Mutations in an antibody Fv against a Flavobacteriaceae maturase domain protein

The target was a group II intron maturase-specific domain-containing protein from Flavobacteriaceae.

Target sequence: MFLGFDCEISQKSQTRIVQKWKDLKFHKQSNIVIQDIATKLRLQIIGISRYYGYFNVASLRKLFRYLQNRLAKWVRNKYKSMGRSYTKAHRWLAEIKISYPTLFYHWQLFKSV

Starting Fv, numbered sequentially along each chain: VH: EVKLVESGGGLVKPGGSLKLSCAASGFTFSEYYMSWVRQTPEKRLEWVATINPSGSDTYSLDSVKGRFTFFRDNARNTLYLQMSSLRSEDTAMYFCSRVSLESGLDYWGQGTLVTVSS VL: DVLMTQTPLSLPVGLGDQASISCRSSQSLLLSDGESYLEWYLQKPGQSPKLLIYKASNRASGVPDRFSGSGSGTDFTLKISRVEAEDLGVYYCFQGLHNPRTFGGGTKLEIK

Co-folded model of the target and the binder:
Amino acid sequence: MFLGFDCEISQKSQTRIVQKWKDLKFHKQSNIVIQDIATKLRLQIIGISRYYGYFNVASLRKLFRYLQNRLAKWVRNKYKSMGRSYTKAHRWLAEIKISYPTLFYHWQLFKSV
Amino acid sequence: EVKLVESGGGLVKPGGSLKLSCAASGFTFSEYYMSWVRQTPEKRLEWVATINPSGSDTYSLDSVKGRFTFFRDNARNTLYLQMSSLRSEDTAMYFCSRVSLESGLDYWGQGTLVTVSS
Amino acid sequence: DVLMTQTPLSLPVGLGDQASISCRSSQSLLLSDGESYLEWYLQKPGQSPKLLIYKASNRASGVPDRFSGSGSGTDFTLKISRVEAEDLGVYYCFQGLHNPRTFGGGTKLEIK
């Protein structure tokens, strides 16, 4: 009997989490502010971090980088001055993180997300 | 209606302690960053600290670190400031305020006076 | 620390006159969204401060349109087009981006 060792978050679990974030459709909601997103996601981010963080930091970092890209898509869509630039949107998120380092729970877990 | 009410101020000697409270109503307290701001006798405003919604993290002036402890009780809708090792320069009217990341310090209480004098 | 410098310290005006108050920050308050994160607060005699302007030029709820904010980056101005008695008090600029968060020294608007 051989058990496959999966030291990473399984692909099925990653797909389910990603799809859940896609289904929230933040990128279409330019009338909300970033704290509304943070409030809505806080319990999910804590749960994912605690369930998967014990044994698979690399997979957890990859998953939260995807979330950060979803946030950047929202930023890009909300602020016209971004000129649809993901680079400017990620810079804005980094600027907010400096002002409010704990706005999103996952911002405390990794220095660069 | 958003309402913030500070209490617990008073006269203390240098080296003394006080605990300030800020009772909040009219909004979902547990979802907001909260701040303490003080106003000196010379009428200068000085930001003292900001605490995140869960109470897990606080940003504060370096001059009060180790002397002031900031915390909140979300079940009681109350913000707290425990002061110790008080100095004459801590004499001020202490306000609590709600933080909107969009618009800043959007609601303030009426303040509670702390006087540190020998 | 980000130094916030207000001028003038005292501004005597006649009722109905225009008033103009300057605030300069020692570091830029402009973020990548194109907004400058500067706020103005008014403290009327015997009251706590109240938010007037956020993101340099946006009036808070209930603030009359005779108040206008302008500027970007490091240089900011608050104008009152026709001063009324209820506008008297001390005006403070504030930045909430950089730690420590800092206020300007205040500008007292008073009747001539």

All structures and effects on binding described here were computed, and none was measured experimentally.

1. Heavy Y32→F/heavy E102→D/light G34→I was predicted to impair binding severely. In the starting template, heavy E102 lay against target V33, while heavy Y32 and light G34 only grazed target Q35 and S81, respectively. The mutant could not be placed reliably, so the cause remained unclear.

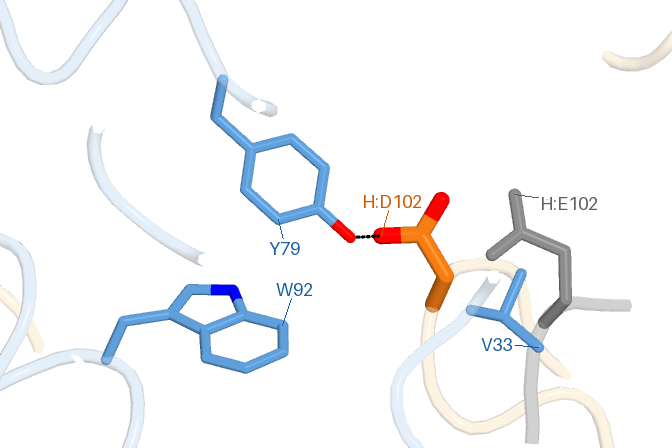
Heavy E102→D, with the old side chain in gray, the new one in orange and target V33, Y79 and W92 in blue. Only one of the repeated predictions is pictured each time, with dashes for its possible hydrogen bonds; only those that persist from model to model count as bonds in the text.

2. Heavy S54→Q/heavy E102→V/light S32→M gave a large predicted loss, again without a credible pose. Light S32 had rested on target W92 and hydrogen-bonded to target E95 through both backbone and side chain. Methionine lacks the hydroxyl, which may have contributed.

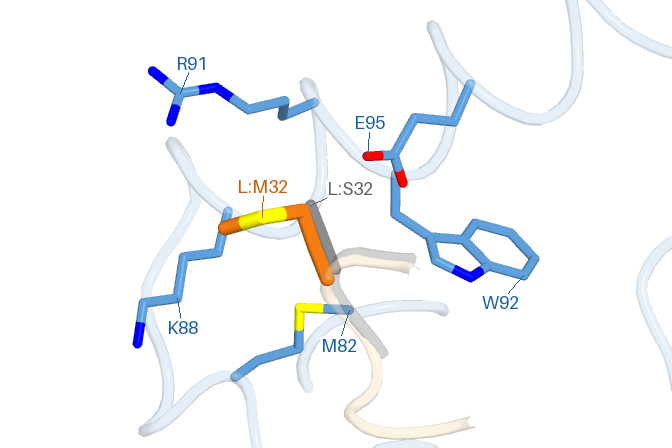
Light S32→M beside target K88, R91, W92 and E95.

3. Heavy Y33→W/heavy E102→L was predicted to weaken binding greatly. Heavy Y33 had packed against target Y100 and L103 and hydrogen-bonded to the latter's backbone. The mutant bound differently in the model, with the tryptophan among target R50, Y51, Y52, Y54 and F55 and the leucine on target L109. The bulkier indole may have fitted the original site poorly.

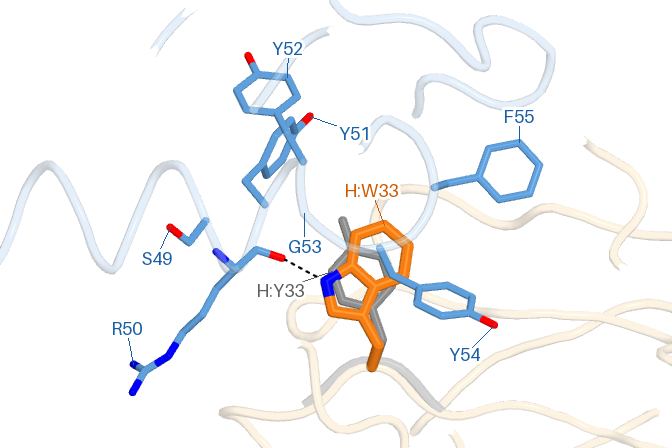
Heavy Y33→W near target R50, Y51, Y52, Y54 and F55, with the template laid onto the mutant's pose.

4. Heavy E31→T/light D33→N/light L97→F was predicted to improve binding and became the template. Light F97 kept the backbone hydrogen bond to target S99 and added packing there. Heavy T31 stayed on target T39 but lost a bond to target Q35. Light N33 gave up a bond to target W92 while still packing on it and target Y79 and bonding to target S81. Nearby, heavy E102 gained a hydrogen bond to target Y79, and light L31 and S32 picked up target W92 and R91, respectively. Closer packing plausibly outweighed the lost bonds, though no single mutation could be credited.

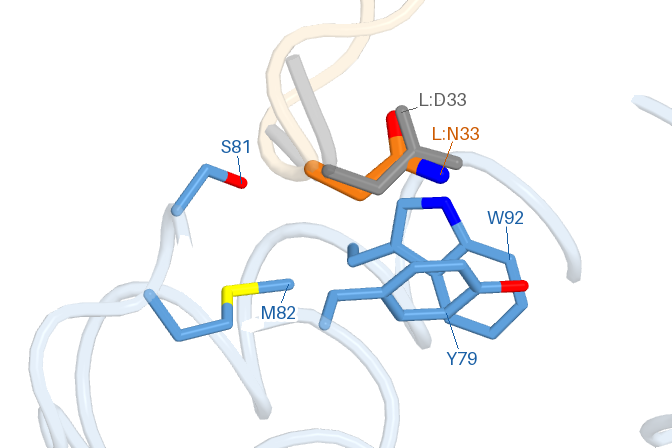
Light D33→N beside target Y79, S81, M82 and W92.

5. Heavy Y59→L/heavy L101→I brought a further predicted gain, and both mutations were carried into the template. Heavy I101, in CDR-H3, preserved the packing on target Q35, Y100 and L103 and added a backbone hydrogen bond to target Q35, perhaps because β-branching adjusted the loop. Heavy E102 moved from target V33 to W92. Heavy L59 largely relinquished the tyrosine's contacts with target Y100 and P101, so these appeared dispensable here.

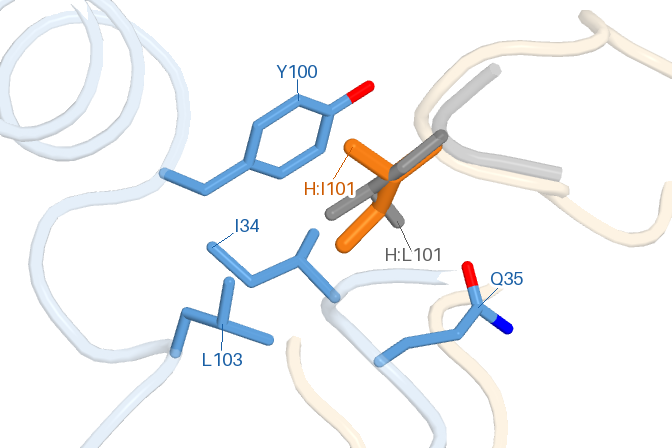
Heavy L101→I among target I34, Q35, Y100 and L103.

6. Heavy Y33→P/light L31→F/light Y37→S was expected to hurt binding. Light F31 added target I96 to the leucine's contacts, but heavy P33 lost the tyrosine's packing and hydrogen bond, and light S37 no longer reached the target. Heavy E102 also left target Y79 and W92. The extra hydrophobic contact apparently could not cover these losses.

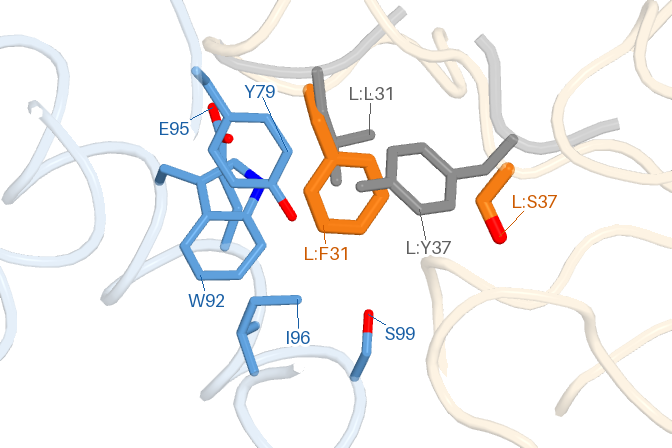
Light L31→F/light Y37→S with target Y79, W92, E95, I96 and S99.

7. Heavy S54→H/light S32→V/light N33→R was predicted to diminish binding sharply. The new side chains reached target R42, K88 and M82, respectively, but CDR-L1 lost its side-chain bond to target E95 and its backbone bond to target S81. The bonds from heavy N52 and I101 also disappeared. Added bulk seemed a poor substitute for well-placed polar contacts.

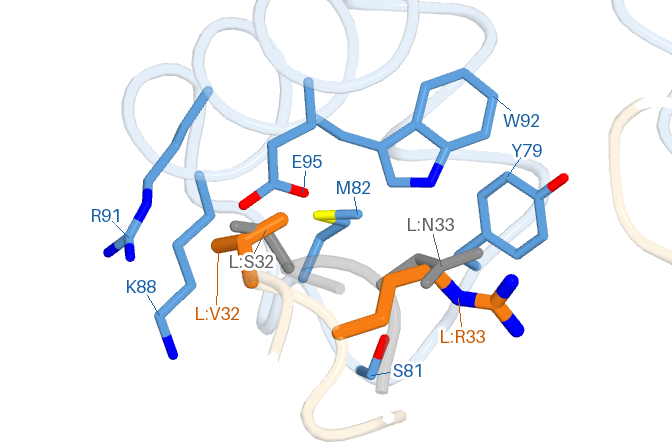
Light S32→V/light N33→R with target Y79, S81, M82, K88, R91, W92 and E95.

8. Heavy E102→L/light N33→D produced a predicted loss. The aspartate restored the hydrogen bond to target W92, and the leucine packed on target W92 and I96 but could not bond to target Y79. The pose shifted, and light L31 came off target W92. Hydrophobic contact may not have replaced the glutamate's polar anchoring.

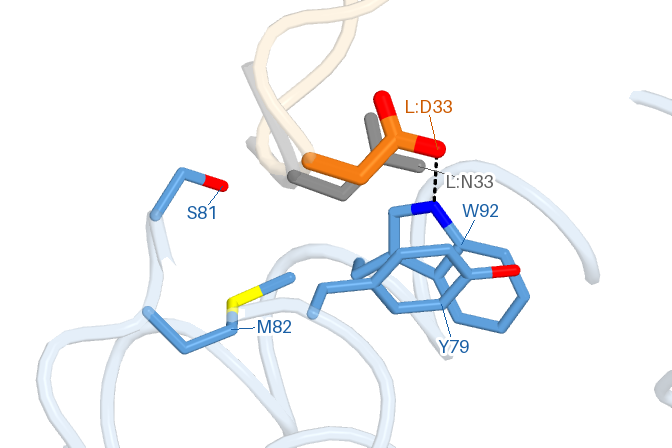
Light N33→D next to target Y79, S81, M82 and W92.

9. Heavy L59→W/light S32→Q was predicted to weaken binding. The tryptophan reached target Y100, and light N33 gained a bond to target W92. Light Q32 retained the packing and backbone bond but not the serine's side-chain bond to target E95, suggesting that a short donor suited this spot better.

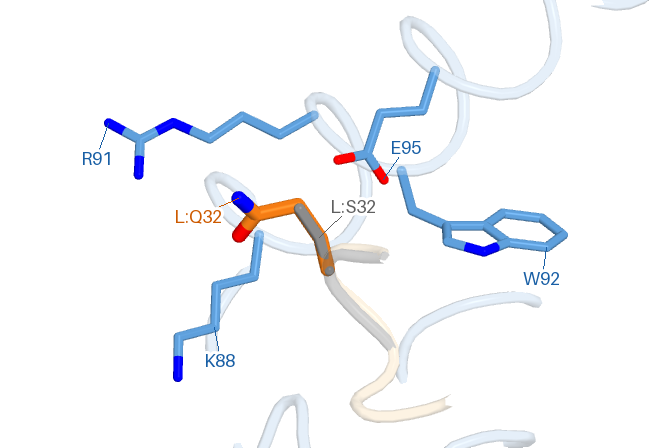
Light S32→Q beside target K88, R91, W92 and E95.

10. Heavy D57→Y/light S32→Q/light N33→Y was expected to hurt binding badly. Heavy D57 had rested on target T102, and both light residues on target W92. Larger side chains may have crowded these sites, but no dependable pose emerged to show it.

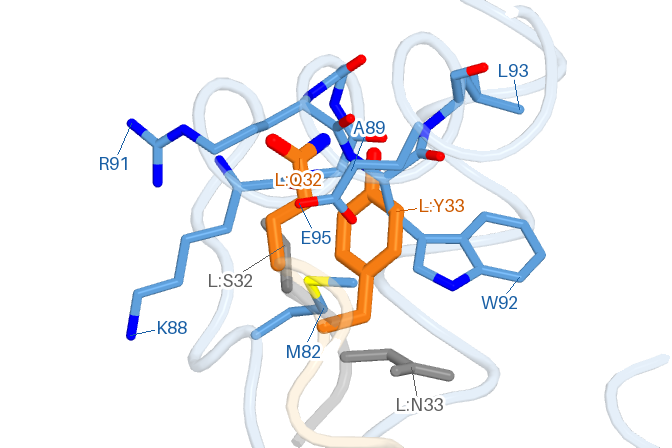
Light N33→Y/light S32→Q laid onto the template's pose, near target M82, K88, R91, W92 and E95.

11. Heavy E102→F/light F97→R/light P100→Y led to a large predicted loss. Heavy F102 traded target Y79 and W92 for I34, I96 and Y100. Light R97 kept its backbone bond but lay against target E95, abandoning the ring's packing on target I96, S99 and Y100. Light Y100, like the proline, made no lasting contact. Both the lost polar anchor and the lost aromatic packing probably mattered.

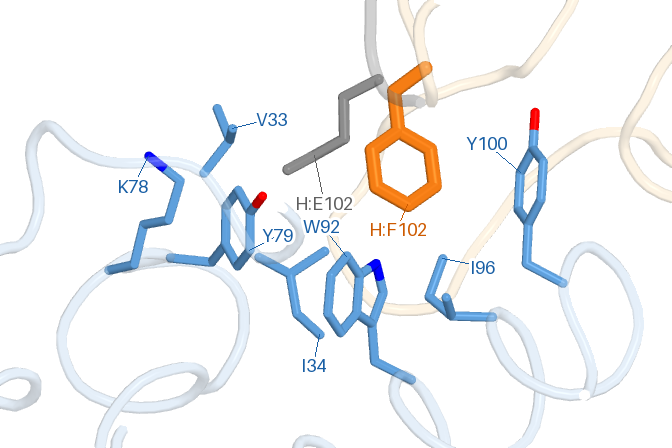
Heavy E102→F among target I34, Y79, W92, I96 and Y100.

12. Heavy Y33→H/heavy V99→I/light S32→D was predicted to impair binding substantially. Heavy H33 still packed but missed the bond to the target L103 backbone, and heavy I99 touched target Y100 as valine had. Light D32 formed a salt bridge with target R91, yet left target W92 and put its carboxylate close to target E95. Repulsion where serine had donated a hydrogen bond was a likely cost.

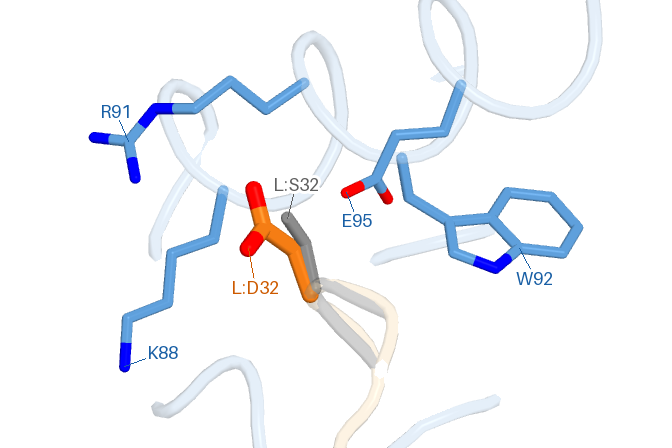
Light S32→D beside target K88, R91, W92 and E95.

13. Heavy T31→E/light N33→D/light G96→S was predicted to diminish binding greatly. The pose shifted, taking heavy E31 from target T39 to a salt bridge with target R50, and light D33 to target R61, K111 and S112. Both acids had occupied the original site in the starting Fv, so the new contacts did not explain the move, and light S96 could not be blamed alone.

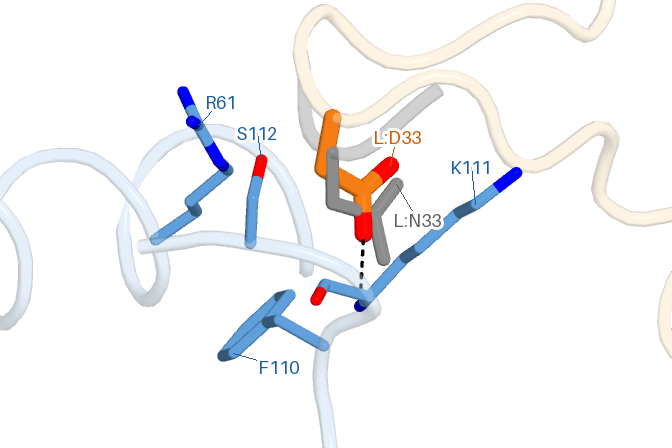
Light N33→D near target R61, F110, K111 and S112, with the template laid onto the mutant's pose.

14. Heavy N52→K/light Y37→V/light F97→L resulted in a large predicted loss. The lysine touched target T102 without the asparagine's hydrogen bond, and the valine lost a marginal contact with target Y79 and W92. Light L97 kept only its backbone bond, consistent with a ring being needed to reach target I96 and Y100.

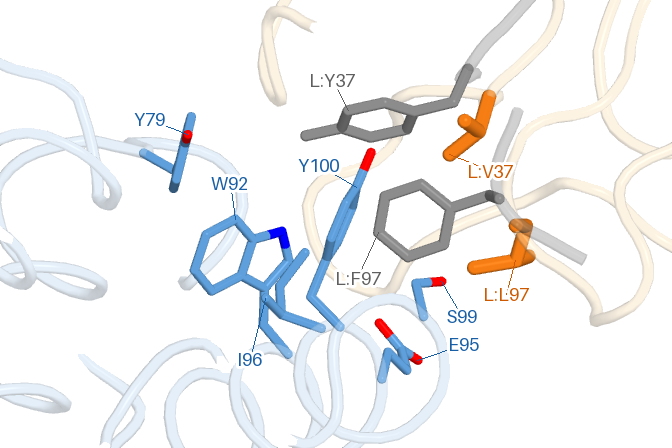
Light F97→L/light Y37→V with target Y79, W92, I96, S99 and Y100.

15. Heavy Y33→F/light N33→Y was predicted to weaken binding markedly. Heavy F33 packed as before but had no hydroxyl for the target L103 backbone. Light Y33 swapped target Y79 and S81 for M82, while light L31 and S32 both lost target W92, suggesting that the large ring displaced CDR-L1.

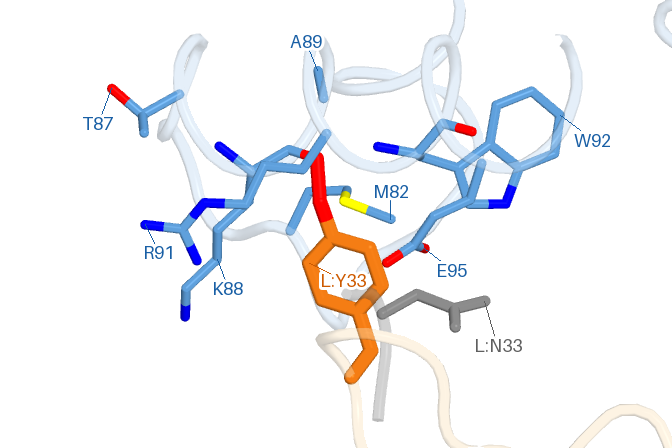
Light N33→Y near target M82, K88, R91, W92 and E95, with the template laid onto the mutant's pose.

16. Heavy Y32→I/heavy Y33→R was expected to hurt binding. The isoleucine lost a faint contact with target Q35, and the arginine kept target Y100 but neither packed on nor bonded to target L103. Heavy V99, I101 and E102 each lost a contact too, so the tyrosines may have helped seat CDR-H3.

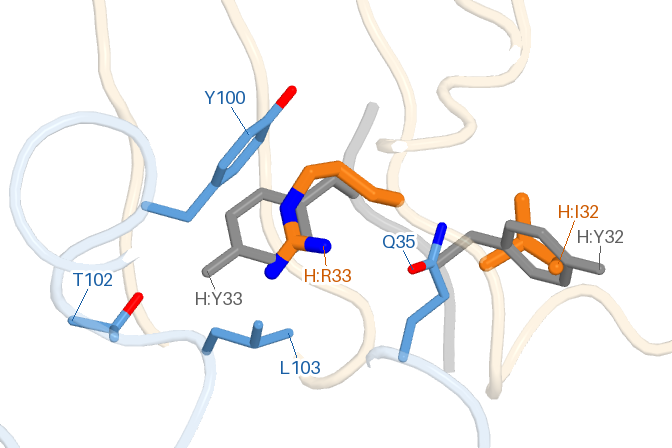
Heavy Y33→R/heavy Y32→I with target Q35, Y100, T102 and L103.

17. Heavy Y33→V/heavy E102→Y/light F97→Y was predicted to impair binding severely. The mutations altered the side chains contacting target L103, Y79 and I96, respectively, but the pose was too uncertain to apportion the loss.

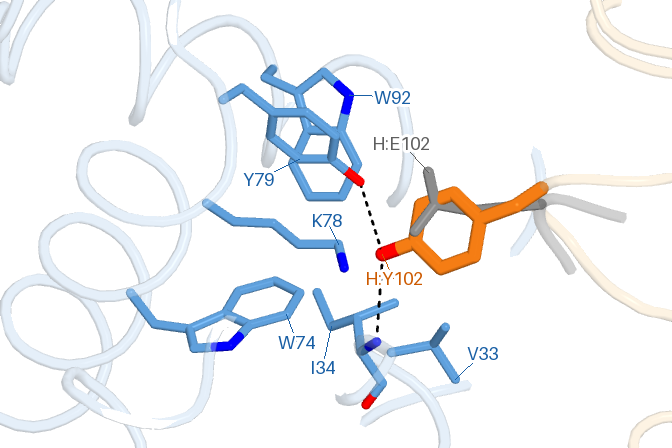
Heavy E102→Y near target V33, I34, K78, Y79 and W92.

The best design overall was mutant 5, which combined heavy E31→T/heavy Y59→L/heavy L101→I/light D33→N/light L97→F and had a confidently modelled interface.

Final sequence: VH: EVKLVESGGGLVKPGGSLKLSCAASGFTFSTYYMSWVRQTPEKRLEWVATINPSGSDTLSLDSVKGRFTFFRDNARNTLYLQMSSLRSEDTAMYFCSRVSIESGLDYWGQGTLVTVSS VL: DVLMTQTPLSLPVGLGDQASISCRSSQSLLLSNGESYLEWYLQKPGQSPKLLIYKASNRASGVPDRFSGSGSGTDFTLKISRVEAEDLGVYYCFQGFHNPRTFGGGTKLEIK

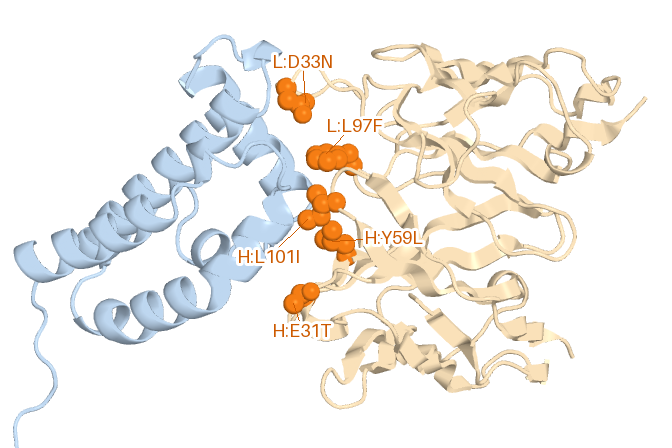
The final complex, with the target in pale blue, the Fv in pale orange and side chains that differ from the start as orange spheres.

Because mutations always came in groups, the preferences at individual positions were inferences. Around target Y100 and L103, the predictions favored tyrosine at heavy 33, which both packed and bonded to the backbone, with aliphatic support from heavy V99 and I101. They favored an aromatic ring at light 97 against target I96, S99 and Y100, and polar partners for target T102 and S99, supplied by heavy N52 and light R101.

Around target W92, the predictions favored a leucine at light 31 followed by compact polar residues: serine at light 32 to bond with target E95, and asparagine at light 33 to lie against target Y79. Glutamate at heavy 102 completed this patch by bonding to target Y79 and packing on target W92.

The models argued against bulky side chains at light 32 and 33, a negative charge beside target E95, and any of the tested replacements for heavy Y33 or E102. Extra packing or a new salt bridge generally brought no predicted benefit when the existing hydrogen bonds were lost along with it.